Engineer: How does a small protein grip a site where exposed hydrophobic side chains sit among lysines and acidic groups? The target is a 3'-5' exonuclease from Bacillota, and the binder is a 63-residue minibinder.

Target sequence: MKCRICGSPIDNTNLNRCVRFPICPGFIDEITLTVHSIKEYVIFDLETTGFNKKEDRIIEIGAIKIKNDRIIDSFSTLCSPIKNGKQMYISAKITELTGIKNADLINRIPENEAVKNFMNWLGESKISVAHNGLKFDIPFLKEACKRSNVEFKFTHILDTMLLSKALNYVNNGNIPNNKQETLARYFGIKYGAHRAINDCEALYQIFRMIKDDAVNINFSLKKI

Starting binder: MIDVPLDADAEKLLDELEAGMSEEKQDEFEEFISDFVEDRYPGMEVDPEELEAVFENWKDEQQ

Structure prediction before any mutation:
Amino acid sequence: MKCRICGSPIDNTNLNRCVRFPICPGFIDEITLTVHSIKEYVIFDLETTGFNKKEDRIIEIGAIKIKNDRIIDSFSTLCSPIKNGKQMYISAKITELTGIKNADLINRIPENEAVKNFMNWLGESKISVAHNGLKFDIPFLKEACKRSNVEFKFTHILDTMLLSKALNYVNNGNIPNNKQETLARYFGIKYGAHRAINDCEALYQIFRMIKDDAVNINFSLKKI
Amino acid sequence: MIDVPLDADAEKLLDELEAGMSEEKQDEFEEFISDFVEDRYPGMEVDPEELEAVFENWKDEQQ
């Protein structure tokens, strides 16, 4: 991306100003983020009581912060699912999928405190990465922040399911579907426990492999 | 037509929800169901309450 005034590069780490600022006052109002341009981002995953972003609640948040291809921080919390002042309970189906039991969710911090802590932990990191996160994790987190009077701070998402689709792994016969577990198996990455932080670590490894396959495409992040 | 396992009541609900949709909208909704469920419920049947939740999320995206 080049400055409209002098043609020099744009510094997207300095308010999208021309690299010659203040000598050249050029800037751009918005840049397109791509799979190859992001240097700092947060991979995150949610476990919930169910699929309904308005009626269900978050029970676990896991996240890792990546800077220059290295994990530099992590966040992990369980929270008590409270609705209308009452403890919610998760089904045997959810326990089987997550390994989280109802006993694990008693006397934990409530959802509103969990999302507040997560948003504060982000600091200046506004770029998210999640598998199917555009359809599930982002809308779910937005509703939880709204219920909690917490500012939702992510500005963009790279959805690794959409990136996988864009690379045509299914259409080329490489994999039968775009599930995270299927991609992990395809790339030889261990996909272990179903806790949120472990899923984030697996997705980090998957994402590095997918980026190598994406060298010739310019996949844009979604603004959220 | 859909590759996500639904219990019998959810299959009936899916038919009812799709009855007023074009074939294109049906395909879009079914893809949304598949994507939405693929990482959350591997190998598990979706019940009518869960399918209704997915439908409500999909309707919000149509806005």

Analyst: It has to cover nonpolar surface while finding partners for the charges it buries. The structures and binding effects here, however plausible, are computed rather than measured.

Engineer: Take F36V, V37G and A53Y. All three original binder residues touch target F51, with F36 also reaching F136 and A53 reaching N52.

Analyst: A large predicted loss, with no reliable placement of the binder. Stripped hydrophobic contact or crowding by tyrosine could be responsible.

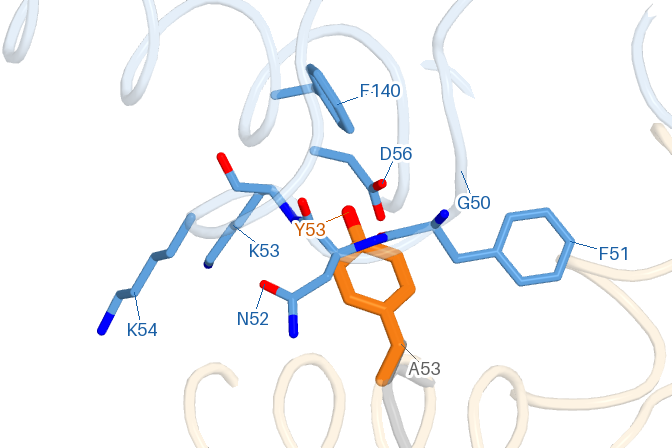
A53Y laid onto the parent's pose near target F51, N52 and K53, with the old side chain gray, the new orange and target residues blue. Each close-up shows one of several predicted models, with close polar atoms joined by dashes; the text follows the consensus of the predictions, so the two can differ.

Engineer: And D35E with D39N? In helix 2, D35 pairs with target K135 and K165 and contacts N132 and M161, while loop residue D39 only grazes the target.

Analyst: This design is more likely to bind, by the model, and becomes the parent. E35 keeps those contacts, while N39 rests on target M161 and hydrogen-bonds to the Q180 backbone. Neutralizing an unpaired charge may help, though neither mutation is isolated.

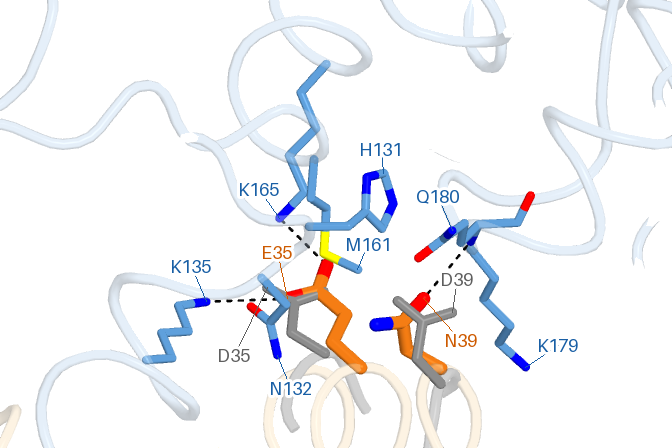
D35E and D39N beside target K135, M161, K165 and Q180.

Engineer: What about K12A and M44L? K12 in helix 1 has no lasting contact, and loop residue M44 lies against target F51, K93 and L97.

Analyst: The prediction is essentially unchanged, so the parent stays. Leucine touches the same residues, apparently an even hydrophobic exchange.

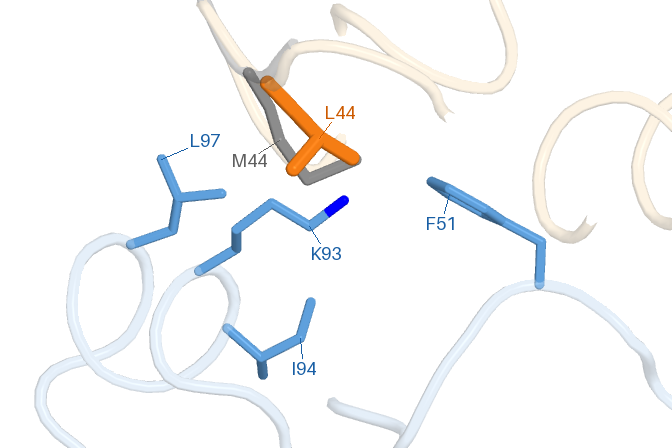
M44L beside target F51, K93 and L97.

Engineer: F36Q replaces the helix 2 ring that meets target F51 and F136. What follows?

Analyst: A predicted gain, and Q36 is carried forward. It still touches target F136 and adds a hydrogen bond to the K135 backbone, suggesting that this position rewards an amide able to do both.

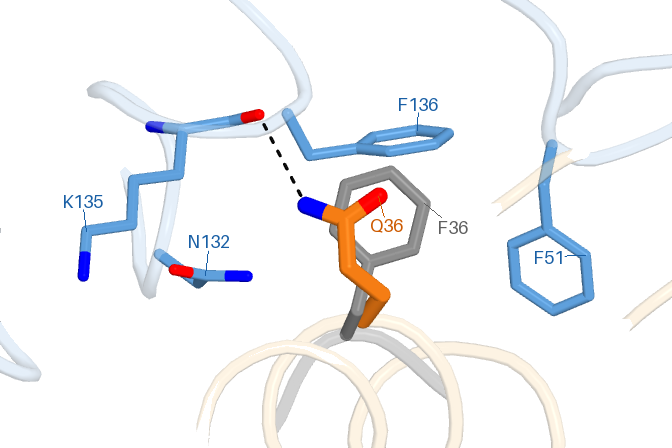
F36Q among target F51, K135 and F136.

Engineer: How about E56S in helix 3, where the glutamate just brushes target N52?

Analyst: No real predicted change, and the parent stands. Serine is equally peripheral, which probably explains it.

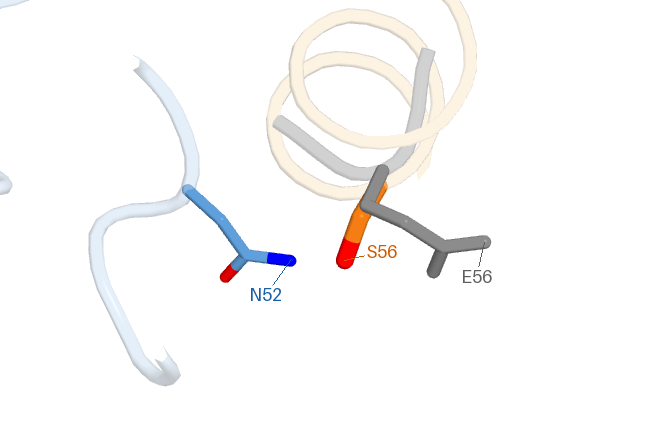
E56S near target N52.

Engineer: Consider M44E, A53N and N57I. M44 now touches target E96 and L97, A53 meets F51 and N52, and N57 hydrogen-bonds to the target backbone at F51 and K53.

Analyst: By the model, this is far less likely to bind, and no dependable complex emerges. Isoleucine cannot make those side-chain bonds, E44 may repel target E96, and N53 may crowd the surface.

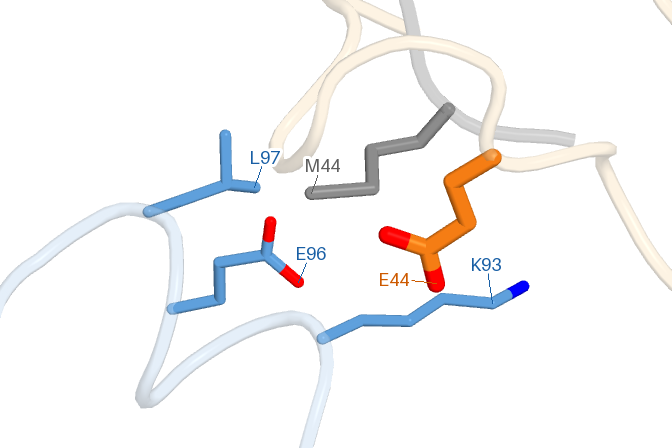
M44E laid onto the parent's pose near target K93, E96 and L97.

Engineer: Suppose that same methionine changes through M44Y, alongside D60W? D60 in helix 3 forms salt bridges with target K53 and K54.

Analyst: The predicted loss is large. Y44 touches target K93, and W60 lies across N52, K53 and K54 without pairing their charges. Binder R40 also loses its bridge to target E47. The added packing probably cannot repay the missing ion pairs.

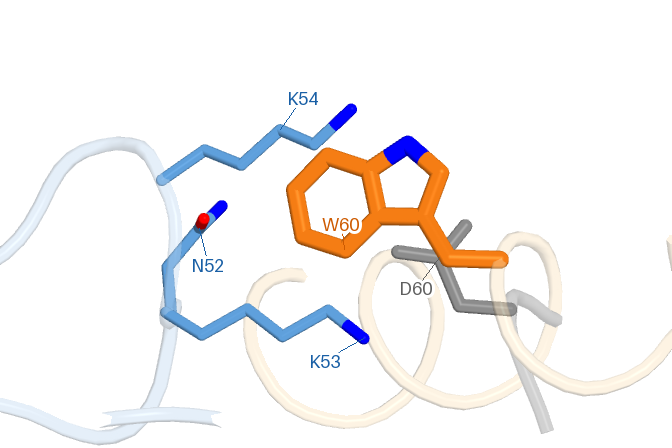
D60W beside target N52, K53 and K54.

Engineer: F32 in helix 2 leans on target K135. What does F32D do?

Analyst: It brings a large predicted loss. D32 forms a salt bridge with that lysine, but binder Q36 and N57 lose their backbone partners at target K135 and K53. The ring may steady the helix in a way that an exposed ion pair cannot.

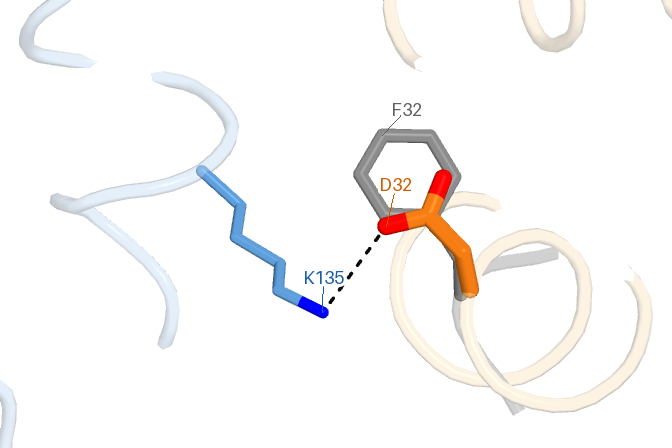
F32D beside target K135.

Engineer: What of E31V, E35R and Q36Y, all in helix 2? Both glutamates pair with target K165, E35 also with K135, and Q36 contacts K135 and F136.

Analyst: The model makes this much less likely to bind and finds no convincing placement. Removing two acids and adding arginine beside lysines is plausibly repulsive, although tyrosine may contribute too.

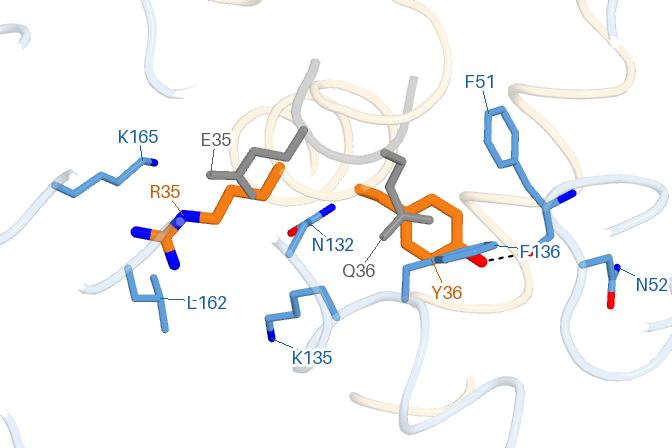
Q36Y and E35R near target K135, F136 and K165.

Engineer: And D47T, at a loop aspartate that pairs with target K93?

Analyst: The prediction holds level, and the parent is retained. Threonine hardly reaches the lysine, so this bridge seems dispensable, perhaps because binder E50 also pairs with it.

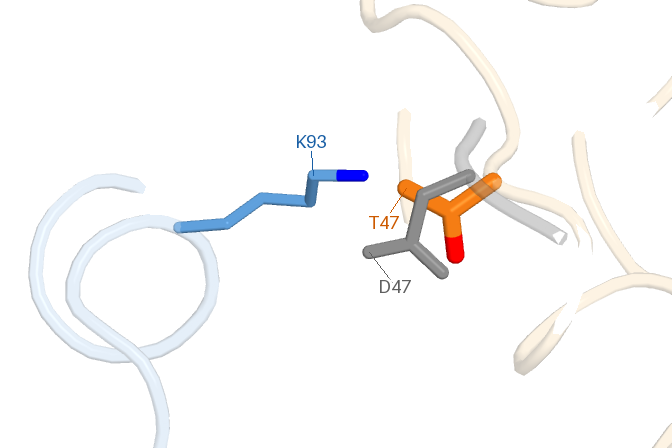
D47T near target K93.

Engineer: Take N39I, M44Y and A53G. N39 bonds to the target's Q180 backbone, M44 touches E96 and L97, and A53 sits against F51 and N52.

Analyst: Together they give a predicted gain and make the new parent. Y44 rests on target K93, while I39 and G53 make little contact. Elsewhere, binder S34 and V37 gain backbone hydrogen bonds with target K179, and R40 leaves F51 and F136 and pairs with target D199. The benefit may come from this rearrangement, with no single mutation clearly responsible.

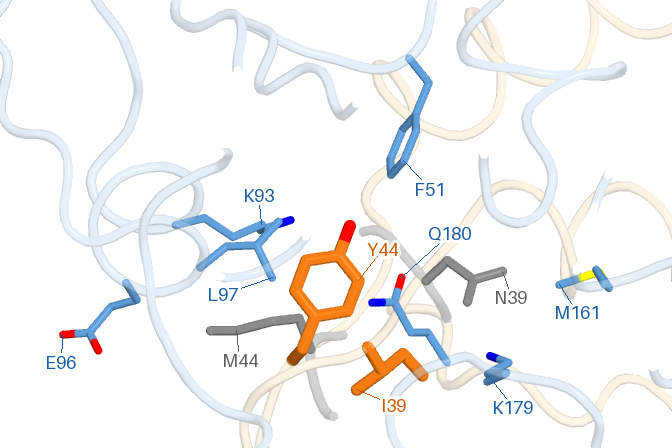
M44Y and N39I with target K93, L97, K179 and Q180.

Engineer: What happens with Y44W, enlarging the ring that lies on target K93?

Analyst: It is less likely to bind, by the model. Tryptophan adds contact with target E96, but the binder shifts and gives up the new links to K179 and D199. The bigger ring probably displaces the loop.

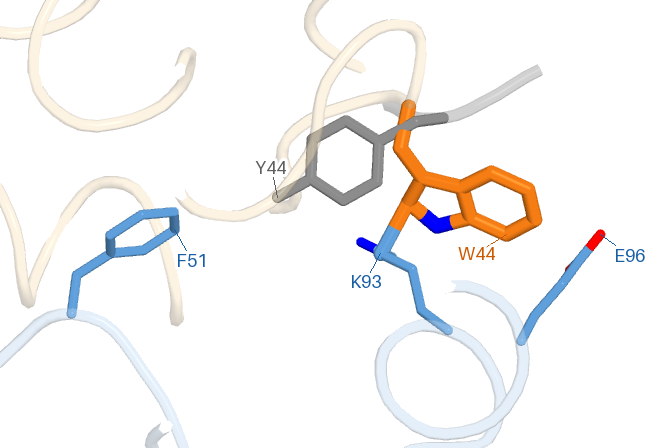
Y44W beside target F51, K93 and E96.

Engineer: How do E31D, S34E and E45R fare? E31 pairs with target K165, while S34 and E45 make backbone hydrogen bonds with target K179 and K93, respectively.

Analyst: A predicted loss. R45 keeps its bond, but E34 scarcely meets target K179, and D31 has no stable partner, perhaps being too short. Binder D60 also sits near the like-charged target E143.

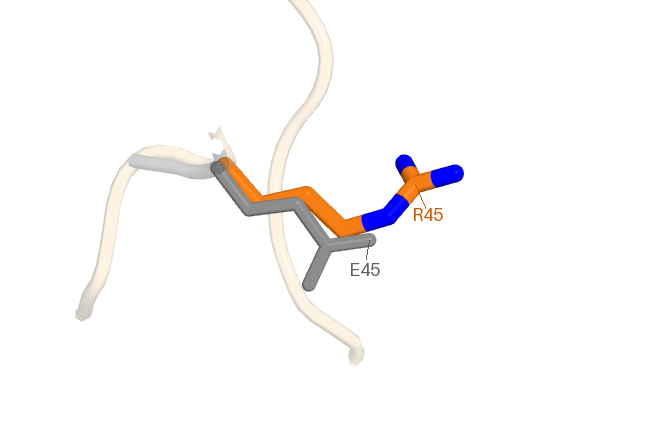
E45R, with no target residue close enough to draw.

Engineer: And F32G, E38Q and Y41L? F32 touches target K135. In the loop, E38 hydrogen-bonds to target Y191, and Y41 covers E96 and L97.

Analyst: Binding becomes far less likely, by the model. The binder moves, G32 loses contact, Q38 only skims target K179, and L41 meets F51 and K93. Glycine may loosen helix 2, and losing the ring echoes F32D, but the causes are entangled.

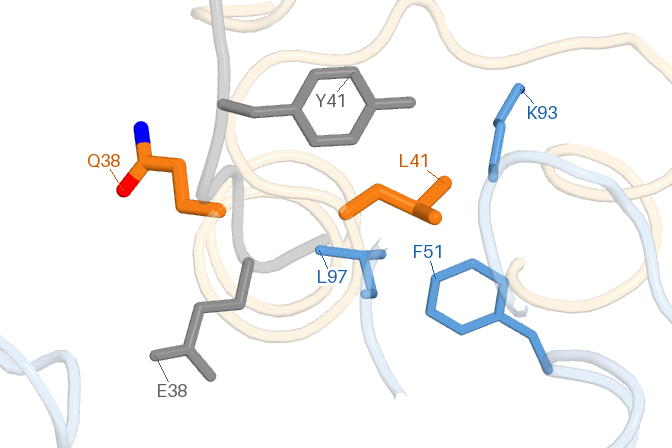
Y41L and E38Q with target F51, K93 and L97, the parent laid onto the new pose.

Engineer: What about E31R and Y44N, changing partners of target K165 and K93?

Analyst: That pair produces a large predicted loss. N44 still touches target K93, but R31 finds no steady partner and the binder is displaced. Repulsion from target K165 is a plausible contributor.

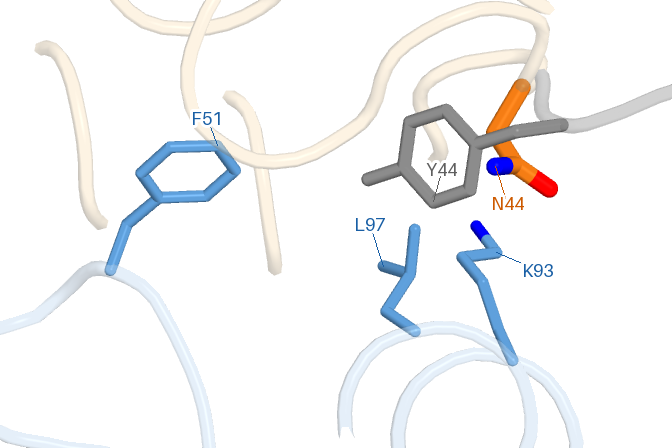
Y44N beside target F51, K93 and L97.

Engineer: Consider V37W and E50V. Both original residues touch target F51. V37 also has its backbone bond with K179, and E50 in helix 3 pairs with K93.

Analyst: Here the model predicts a large loss. Both replacements still meet target F51, but the binder repositions and those polar links disappear, along with the bridge from R40 to target D199. Extra hydrophobic surface apparently fails to compensate.

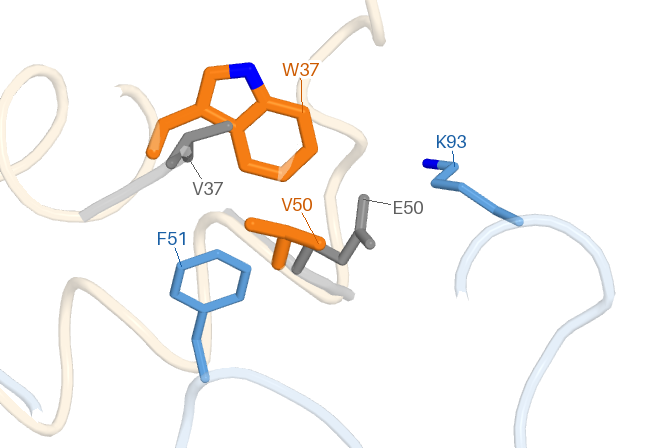
E50V and V37W beside target F51 and K93.

Engineer: Which design comes out best overall?

Analyst: The one carrying D35E, F36Q, D39I, M44Y and A53G. It shows a large predicted gain over the start, with a confidently modelled interface.

Its sequence: MIDVPLDADAEKLLDELEAGMSEEKQDEFEEFISEQVEIRYPGYEVDPEELEGVFENWKDEQQ

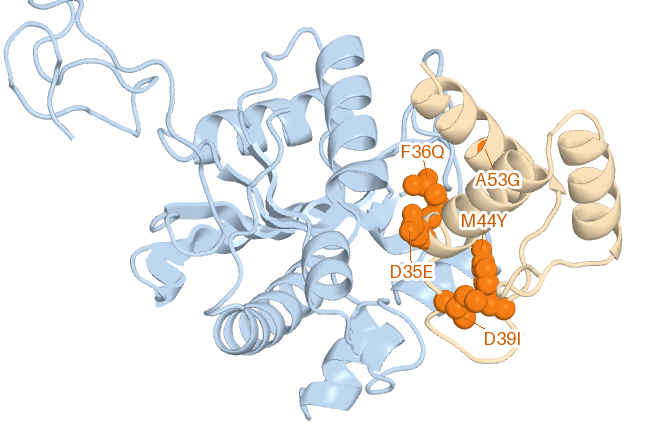
The whole final complex, with the target pale blue, the binder pale orange and side chains that differ from the start as orange spheres.

Engineer: What does this target want from a binder?

Analyst: The predictions favor acids facing its lysines: binder E31 and E35 at target K165, E50 at K93, and D60 at K53 and K54, though that evidence comes from combined mutations. Single mutations support a ring over aspartate at 32, glutamine over phenylalanine at 36, and tyrosine over tryptophan at 44.

In the favored pose, binder V37 and V54 cover target F51, Y41 covers L97, and N57 bonds to the target backbone. Binder S34 and V37 hold target K179 through backbone bonds, while R40, never itself mutated, pairs with target E47 and D199. The predictions argue against arginine facing target K165, against trading the acids at 50 and 60 for hydrophobic groups, and against added bulk that moves the loop off its polar partners.